# Shaping a minibinder against an MmgE/PrpD family protein

The target, from a Deltaproteobacteria bacterium: MPDVLHVPPHTEGLTEDQVGDIGLMGLCAFAAGDNVMTGLCARALNPNITTSQRDWARVMLLAALDHLRSSPPPAPTITAKITARGPRSTVPNNAGAVDATVYVDGRHVGDCTLLPRQYDGRLDVWGELDHWADDSLRTALDAGTLSADDVVEAVIAADR

The 64-residue starting binder: MSEKLRYGIDLFVTYGIYKDYYDELKENGVDDDSEEVKELRKKMQEIKEEIKKLKPEIEKELNQ

Folding the sequences together gives this model.
């Protein structure tokens, strides 16, 4: 396989910091599956489209960024409530098992069961996603509303 | 800017160029089974996998 073609960004009309910001945002949006933001960032730096197309993407992108910076949404609060432990849990044959309900900004998003890791006893996810998360929680995780790490931290904090 | 982040940006720009070409081919009715579309999808997937390898660096930069 030949090396991946390395086409540098089109930087005319942008400061070095703006190129870096757009590029980083594009990489993050791409990794997160945000197709709209990915497209705007890619076209803003694309040397193979017209200046008008590039400028339109840059205007849309910078307006979106300015809107977020001017009125950023507050970070969501992820919390949990313990509903059962050990023999009364969904995994009754594990004495350290913990069932919990999970909330985003006070709204119930789903339920889970976490197990202690054998090495250190820290509660963690286990098995396949459908083993520890109910359908609603899986939908929220797949949508990116919260991460598995958010769930674990919230349950651990509630288990304190 | 770190060299890995610069490399990631170059990959991202290249992906965008391939994506625009892919969209043009589809708009013009080129068959998904054509060698041109198949090669383009392969290149796009390869770039996607490289960007996934850069994810820890991306998250590090975003959290600053």
């Amino acid at each position: 396989m030949p090396d991946v073609l390395h086409v540098p960004p089109h930087t005319e009309g942008l400061t070095e910091d703006q190129v870096g910001d757009i590029g980083l945002m594009g990489l993050c949006a791409f990794a997160a599956g945000d197709n709209v933001m990915t497209g705007l960032c890619a076209r803003a730096l694309n040397p193979n489209i017209t200046t008008s197309q590039r400028d339109w993407a840059r205007v849309m992108l910078l307006a979106a960024l300015d809107h977020l910076r001017s009125s950023p949404p507050p970070a969501p609060t992820i919390t949990a409530k313990i509903t059962a432990r050990g023999p009364r849990s969904t995994v009754p044959n594990n004495a350290g098992a913990v069932d919990a309900t999970v909330y985003v900004d006070g709204r119930h998003v789903g339920d889970c069961t976490l197990l202690p890791r054998q090495y250190d006893g820290r509660l963690d996810v286990w098995g396949e996603l459908d083993h520890w998360a109910d359908d609603s929680l899986r939908t929220a995780l797949d949508a990116g509303t919260l991460s598995a790490d958010d769930v674990v931290e919230a349950v651990i904090a509630a288990d304190r | 800017m770190s060299e890995k982040l610069r490399y990631g940006i170059d990959l991202f720009v290249t992906y965008g160029i391939y994506k625009d070409y892919y969209d043009e081919l589809k708009e013009n009715g080129v068959d998904d089974d054509s060698e041109e579309v198949k090669e383009l999808r392969k290149k796009m997937q390869e770039i996607k996998e490289e960007i996934k390898k850069l994810k820890p660096e991306i998250e590090k930069e975003l959290n600053q």

The target's site combines an N-terminal loop, including Leu5 to Pro9, with a largely nonpolar helical surface around Leu27, Phe30 and Ala42. The binder meets it with two helices, chiefly the first. Every structure and outcome here is computed, and none comes from a binding measurement.

Substitutions always refer to the binder. Each design is made from and compared with the current lead, initially the starting binder.

## Design 1: p.Phe12Trp/p.Val13Ala

In helix 1, Phe12 nestles among target Gly26, Leu27, Thr38, Cys41 and Ala42, while Val13 meets target Val7, Pro9 and Leu45. What happens when one grows and the other shrinks?

Result: A large predicted loss, with no reliable placement on the target. Tryptophan may crowd the pocket, or alanine may leave a gap.

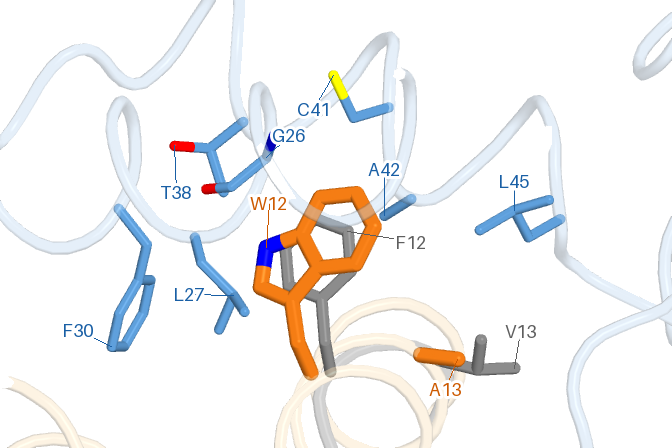
p.Phe12Trp/p.Val13Ala near target Leu27, Ala42 and Leu45, with old side chains gray, new ones orange and target residues blue. Throughout, dashed lines are the polar contacts of just the one model drawn; the discussion ignores those that don't recur across predictions.

## Design 2: p.Thr14Ser/p.Ile17Tyr

Further along helix 1, Thr14 hydrogen-bonds to the backbone of target Leu5 and Val7. Ile17 rests against target Val7, Pro47 and Asn48. How do serine and tyrosine compare?

Result: Predicted binding is much weaker, and the complex is uncertain. Serine retains a hydroxyl, so the missing methyl group or tyrosine's bulk may be responsible.

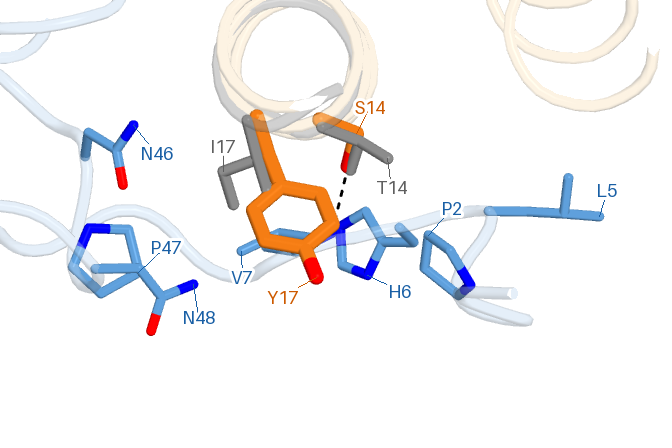
p.Thr14Ser/p.Ile17Tyr beside target Leu5, Val7 and Pro47.

## Design 3: p.Asp10Tyr/p.Lys43Asn

Asp10 in helix 1 only brushes target His6 through Pro9, and Lys43 in helix 2 grazes target Met1. What does replacing both charges do?

Result: The design is inferior by the score. Tyr10 packs along the target loop and hydrogen-bonds to its backbone, while Asn43 stays marginal. However, binder Tyr7, Val13 and Thr14 each lose a loop contact, suggesting that the ring competes with its neighbours.

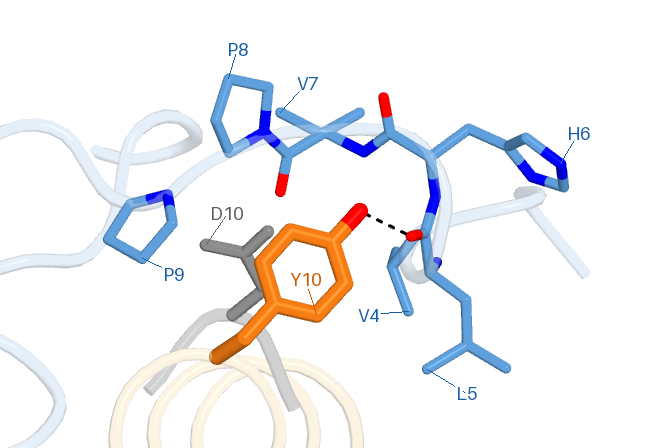
p.Asp10Tyr against target Val4 through Pro9.

## Design 4: p.Thr14Ile/p.Asp20Ser

Thr14 bonds to the target loop's backbone. Asp20, also in helix 1, forms a salt bridge with target Arg43 and a hydrogen bond with target Asn46. How does changing these polar groups play out?

Result: The modelled interaction gets far weaker, leaving no dependable arrangement. Isoleucine lacks threonine's hydroxyl and serine lacks aspartate's charge; either could matter.

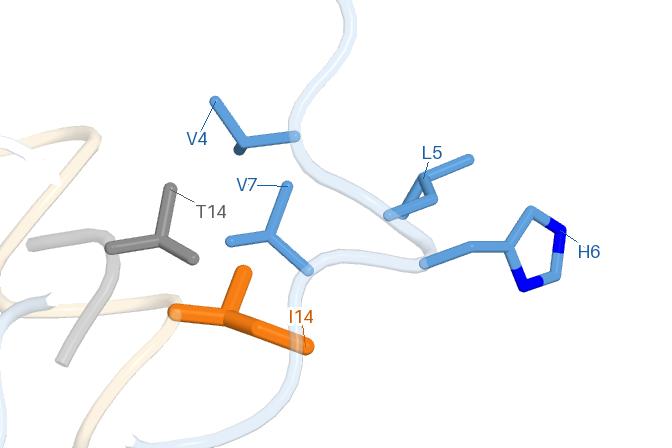
p.Thr14Ile near target Leu5 and Val7.

## Design 5: p.Thr14Pro/p.Ile47Trp/p.Glu61Tyr

Unlike Thr14 at the target loop, Ile47 and Glu61 in helix 2 have no consistent target partner. What follows from a proline and two aromatic side chains?

Result: By the model, this design is much less likely to bind and cannot be placed reliably. Proline is a plausible cause, since it removes the hydroxyl and disrupts helices, but it is not tested alone.

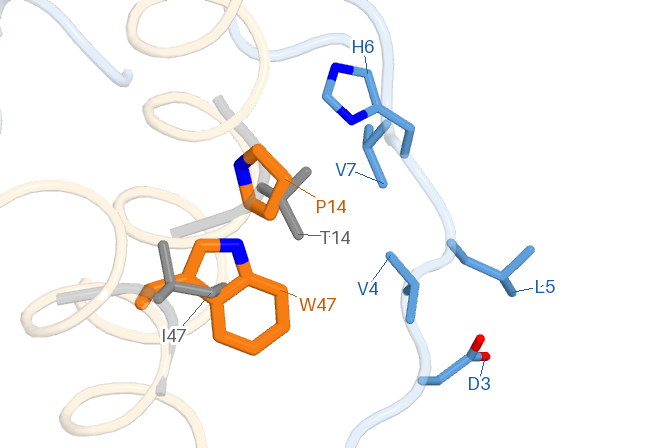
p.Thr14Pro/p.Ile47Trp alongside target Asp3 through Val7.

## Design 6: p.Gly8Val/p.Glu46Ala/p.Ile58Val

Gly8 in helix 1 skims target Leu27. In helix 2, Ile58 packs against that leucine and Glu46 has no regular contact. Does redistributing bulk help or hurt?

Result: A predicted loss. Val8 reaches target Leu27 and Ala46 grazes target Val4, but Val58 disengages and helix 1 loses some loop contacts. Valine may be too bulky at position 8 or too short at 58.

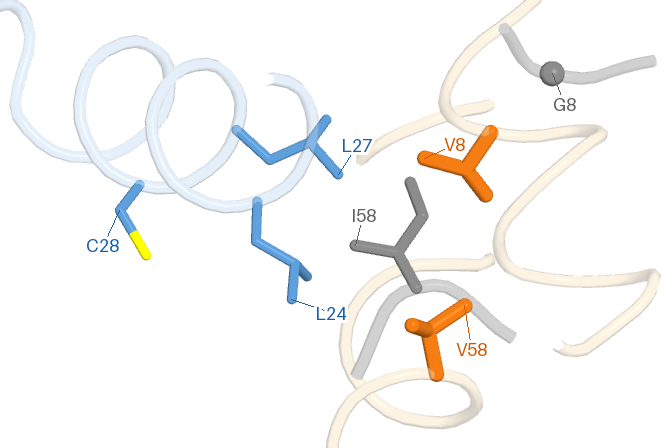
p.Gly8Val/p.Ile58Val around target Leu24, Leu27 and Cys28.

## Design 7: p.Phe12Ile/p.Tyr15His

Phe12 occupies the pocket between target Leu27 and Ala42, and Tyr15, a turn away, leans on target Phe30. What if both become smaller?

Result: Predicted binding is stronger, and this becomes the current lead. Ile12 gives up target Thr38 and Cys41 but reaches target Phe30, which His15 also touches. Binder Met1 and Ile9 gain packing against target Val19. The helix may sit more comfortably, though neither substitution can claim the credit alone.

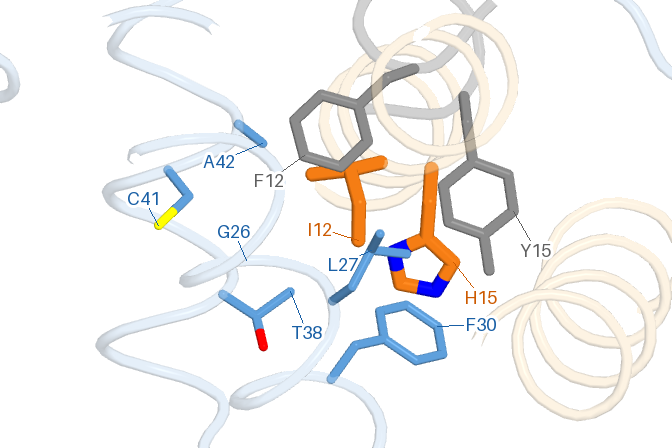
p.Phe12Ile/p.Tyr15His with target Leu27, Phe30 and Ala42.

## Design 8: p.Met1Lys/p.Ile12Phe

Met1, at the binder's tip, touches target Glu16, Val19 and Gly20. Ile12 meets target Gly26, Leu27, Phe30 and Ala42. What comes of adding a charge and restoring the ring?

Result: Predicted binding is essentially unchanged, so the current lead stays. The binder shifts, Lys1 forms a salt bridge with target Asp21, and Phe12 regains target Thr38 and Cys41. Lost packing elsewhere, including binder Ile9 against target Val19, may offset these additions.

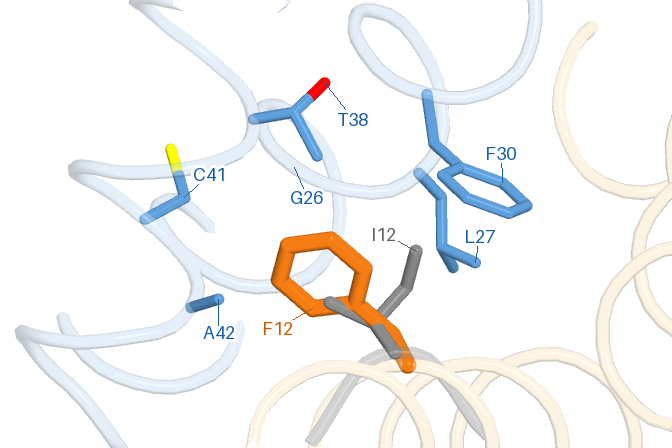
p.Ile12Phe near target Phe30, Thr38 and Cys41, with the old binder laid onto the new pose.

## Design 9: p.Leu5Asp/p.Gly8Leu/p.Thr14Leu/p.Ile17Asn

Along helix 1, binder Leu5 touches target Leu24, Gly8 grazes target Leu27, Thr14 bonds to the target loop, and Ile17 meets target Val7 and Asn46. How does rearranging polar and nonpolar groups fare?

Result: It is far inferior by the score, with no trustworthy complex. Losing two hydrophobic side chains and the hydroxyl could explain this, as could crowding at position 8.

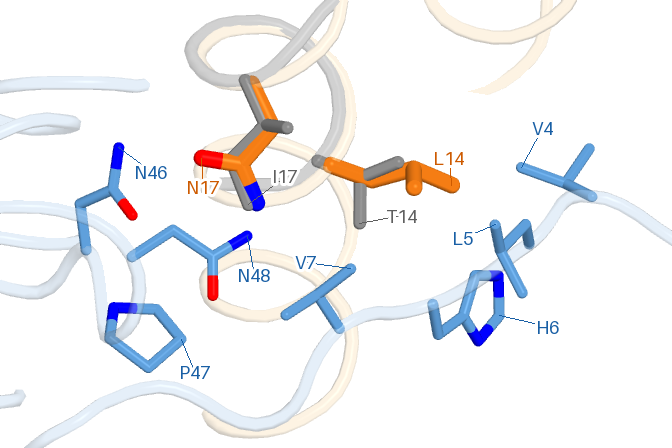
p.Thr14Leu/p.Ile17Asn near target Val7 and Asn46, with the variant laid onto the earlier pose.

## Design 10: p.Ile12Val/p.Ile17Phe/p.Tyr18Gly/p.Glu59Ser

Ile12 sits in the pocket, Ile17 contacts target Val7 and Asn46, and neighbouring Tyr18 covers target Leu5. Glu59 in helix 2 makes no lasting contact. What does resizing them do?

Result: The predicted loss is large, and the binder's position is unresolved. Glycine removes a ring and may loosen helix 1, while Val12 and Phe17 may fit poorly.

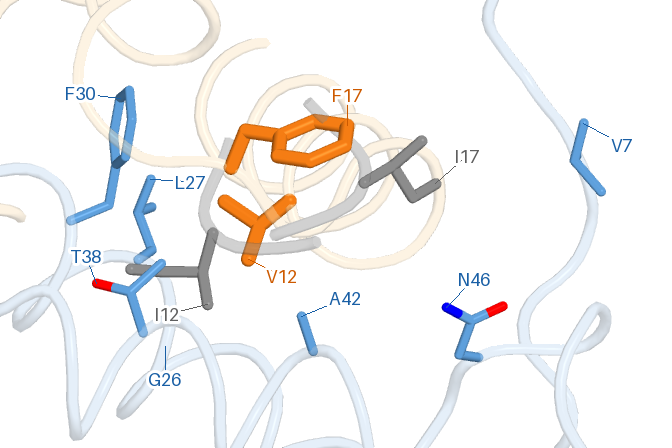
p.Ile12Val/p.Ile17Phe among target Val7, Leu27 and Asn46.

## Design 11: p.Leu11Asp/p.Asn63Leu

Leu11 in helix 1 lightly touches target Val4, and Asn63, near the end of helix 2, has no stable partner. How much do such positions matter?

Result: Predicted binding is far weaker, without a credible docking. The old contacts hardly explain it. Aspartate at position 11 might disturb the binder's own hydrophobic packing.

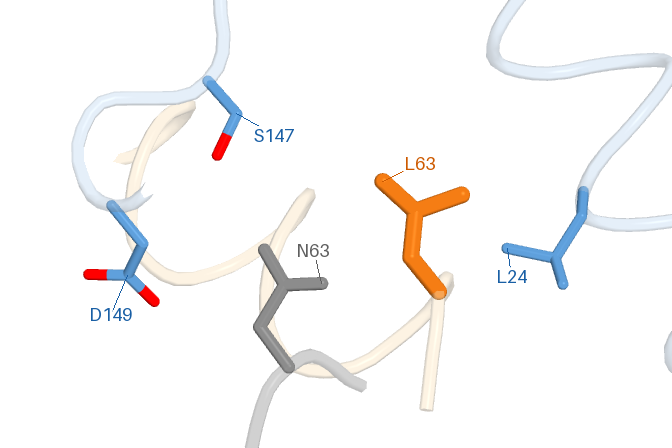
p.Asn63Leu with target Leu24, Ser147 and Asp149, the variant laid onto the earlier pose.

## Design 12: p.Ile9Met/p.Lys55Leu

Ile9 in helix 1 lies against target Pro9, Val19 and Gly23. Lys55 in helix 2 stretches across target Leu27, Cys28 and Ala31. How do methionine and leucine suit these surfaces?

Result: The modelled interaction gets weaker. Met9 misses target Pro9, and Leu55 only skims target Leu27 and Ala31. Both replacements are hydrophobic, so shape is probably the issue.

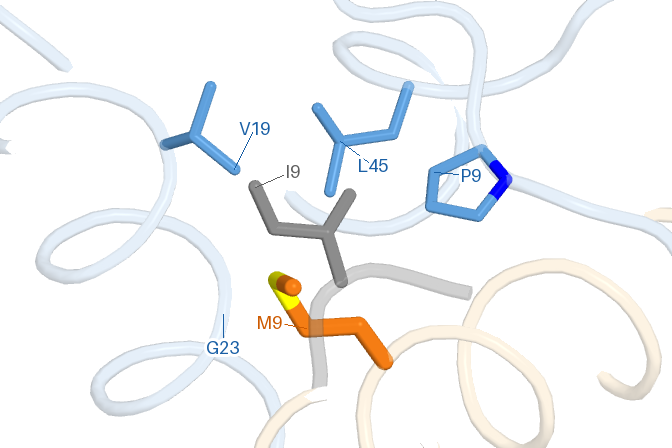
p.Ile9Met beside target Pro9, Val19 and Gly23.

## Design 13: p.His15Asp/p.Asn63Leu

His15 rests on target Phe30, while Asn63 remains unengaged. What happens with an acid in place of the ring and leucine again near the terminus?

Result: The design is about level by the score and is not kept. Asp15 still touches target Phe30, and Leu63 finds no partner. Position 15 seems tolerant, and suspicion for design 11 falls more firmly on Asp11.

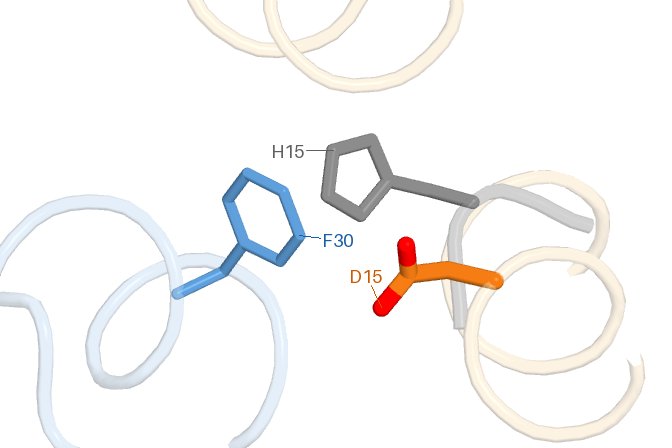
p.His15Asp next to target Phe30.

## Design 14: p.Arg6Asp/p.Ile47Val/p.Asn63His

Arg6 in helix 1 forms a salt bridge with target Glu16, Ile47 now contacts target Val4, and Asn63 is free. What does this combination, with its charge reversal, bring?

Result: The design is less likely to bind, by the model. Asp6 and His63 make no sustained contact, and Val47 scarcely reaches target Val4. The lost charge pair and thinner packing may both contribute.

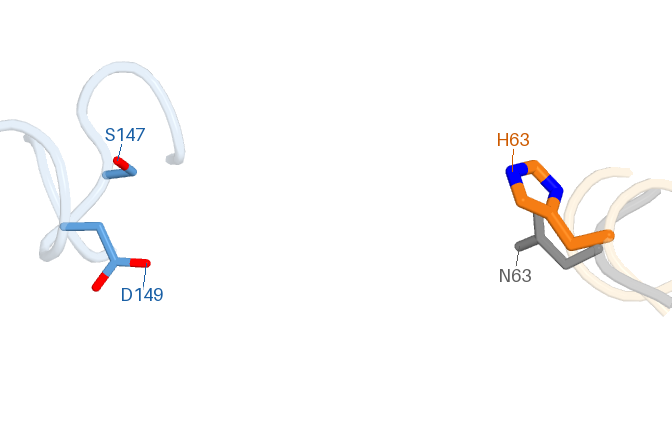
p.Asn63His with target Ser147 and Asp149.

## Design 15: p.Arg6Tyr/p.Tyr18Phe/p.Glu46Leu/p.Ile51Met

Arg6 pairs with target Glu16, and Tyr18 covers target Leu5. In helix 2, Glu46 is unengaged and Ile51 meets target Leu27 and Phe30. How does a less polar set perform?

Result: A large predicted loss. Phe18 and Met51 keep those partners and Leu46 brushes target Pro2, but the salt bridge disappears and binder His15 leaves target Phe30. Together with design 14, this suggests that Arg6 is useful, although neither design isolates it.

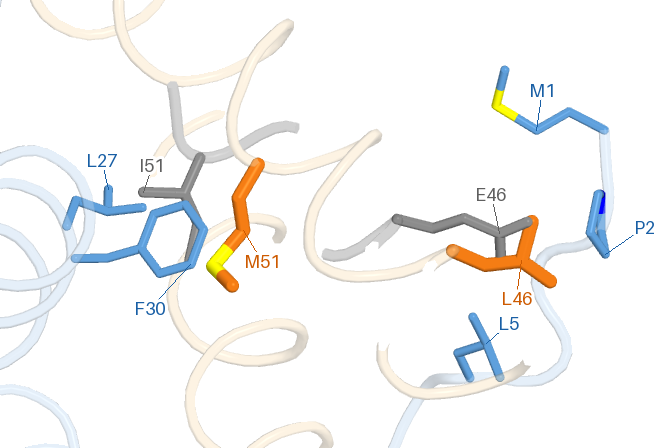
p.Glu46Leu/p.Ile51Met near target Pro2, Leu27 and Phe30.

## Design 16: p.Met1Arg/p.Ile12Phe

Met1 still touches target Glu16, Val19 and Gly20, and Ile12 holds the pocket beside target Leu27. What if arginine accompanies the ring this time?

Result: A predicted gain makes this the current lead. Arg1 forms a salt bridge with target Asp21, and Phe12 recovers target Thr38 and Cys41. Only position 1 differs from design 8, so arginine outperforms lysine here. Its broader charged group may offer better geometry, but the two residues have the same partners.

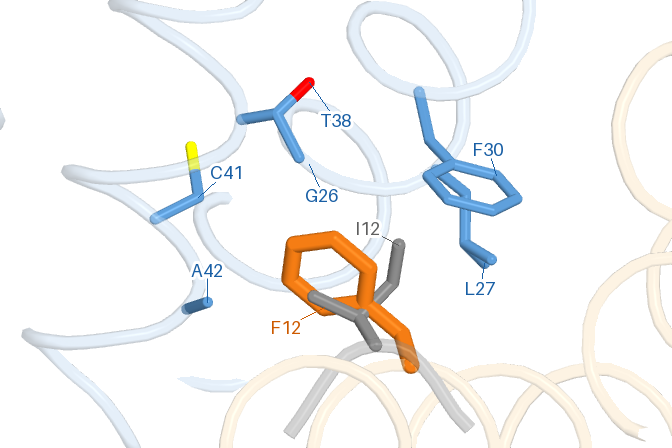
p.Ile12Phe among target Phe30, Thr38 and Cys41.

## Design 17: p.Leu5Phe/p.Gly8Ala/p.Asp32Glu

Binder Leu5 now only grazes target Leu24 and Leu27, and Gly8 skims the latter. Asp32, in the connecting loop, has no regular contact. What does enlarging each do?

Result: The modelled interaction gets stronger, and all three substitutions carry forward. Phe5 packs against both target leucines, Ala8 meets target Leu27, and Glu32 stays free. Better filling of this nonpolar patch is the likely reason; alanine may also steady the helix with less bulk than valine or leucine.

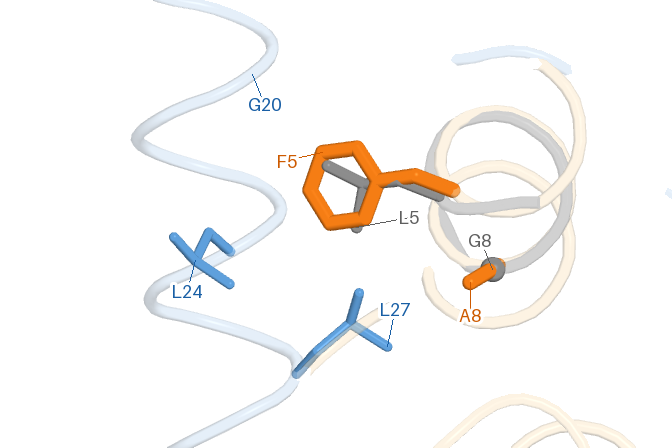
p.Leu5Phe/p.Gly8Ala facing target Gly20, Leu24 and Leu27.

## Design 18: p.Asp23Lys/p.Asp33Asn/p.Glu46Ala/p.Lys55Val

In the current lead, Asp23 in helix 1, Asp33 in the loop, and Glu46 and Lys55 in helix 2 all lack persistent target contacts. What follows from replacing them together?

Result: The design is superior by the score and is kept. The binder shifts, with Ala46 against target Met1 and Pro2, and Val55 against target Leu27, Cys28 and Ala31. Lys23 and Asn33 remain unengaged. Closer helix 2 packing may outweigh the loss of binder Asp20's salt bridge to target Arg43.

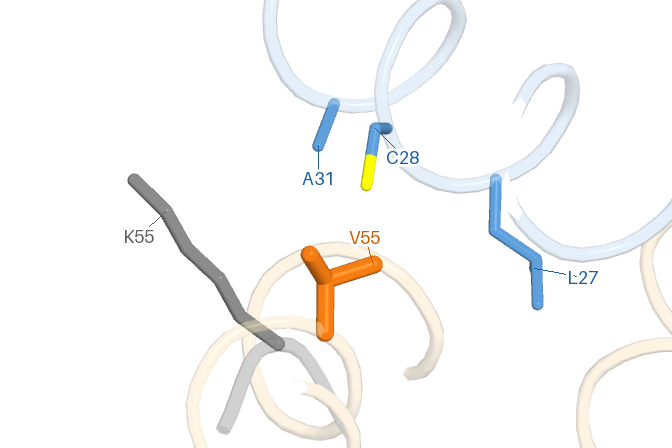
p.Lys55Val near target Leu27, Cys28 and Ala31, with the old binder laid onto the new pose.

## What does this target want?

Design 18 is the best overall, with predicted binding much stronger than at the start and a confidently modelled interface.

Its sequence: RSEKFRYAIDLFVTHGIYKDYYKELKENGVDENSEEVKELRKKMQAIKEEIKKLVPEIEKELNQ

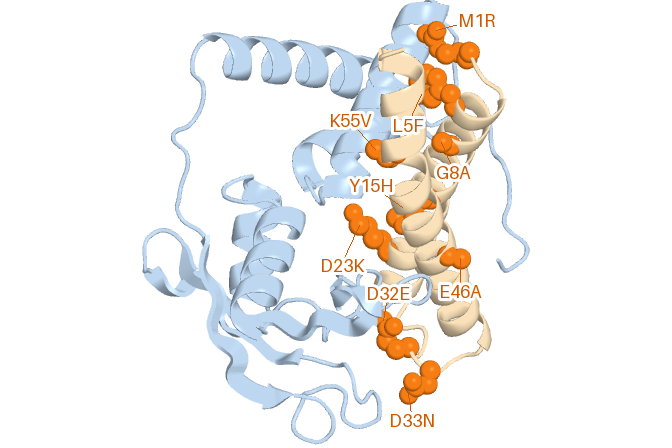
The final complex, with the target pale blue, the binder pale orange and side chains that differ from the start as orange spheres.

The predictions favor close hydrophobic packing around target Leu27 and Phe30. Binder Phe12 fills the pocket, though isoleucine also serves. Aromatic Phe5, small Ala8 and branched Ile51 and Val55 surround it, while position 15 accepts varied chemistry.

Along the target's N-terminal loop, they favor binder Thr14 for backbone hydrogen bonds, supported by branched Ile9, Val13 and Ile17, aromatic Tyr18 and small Ala46. Arginines at binder positions 1 and 6 appear to suit the nearby target acids, although neither salt bridge features in the final interface.

The predictions disfavor designs that replace Thr14 or Ile17, remove Arg6, put aspartate at position 5 or 11, or combine Trp12 with Ala13. Each warning comes from combined substitutions, so the individual causes remain inferences.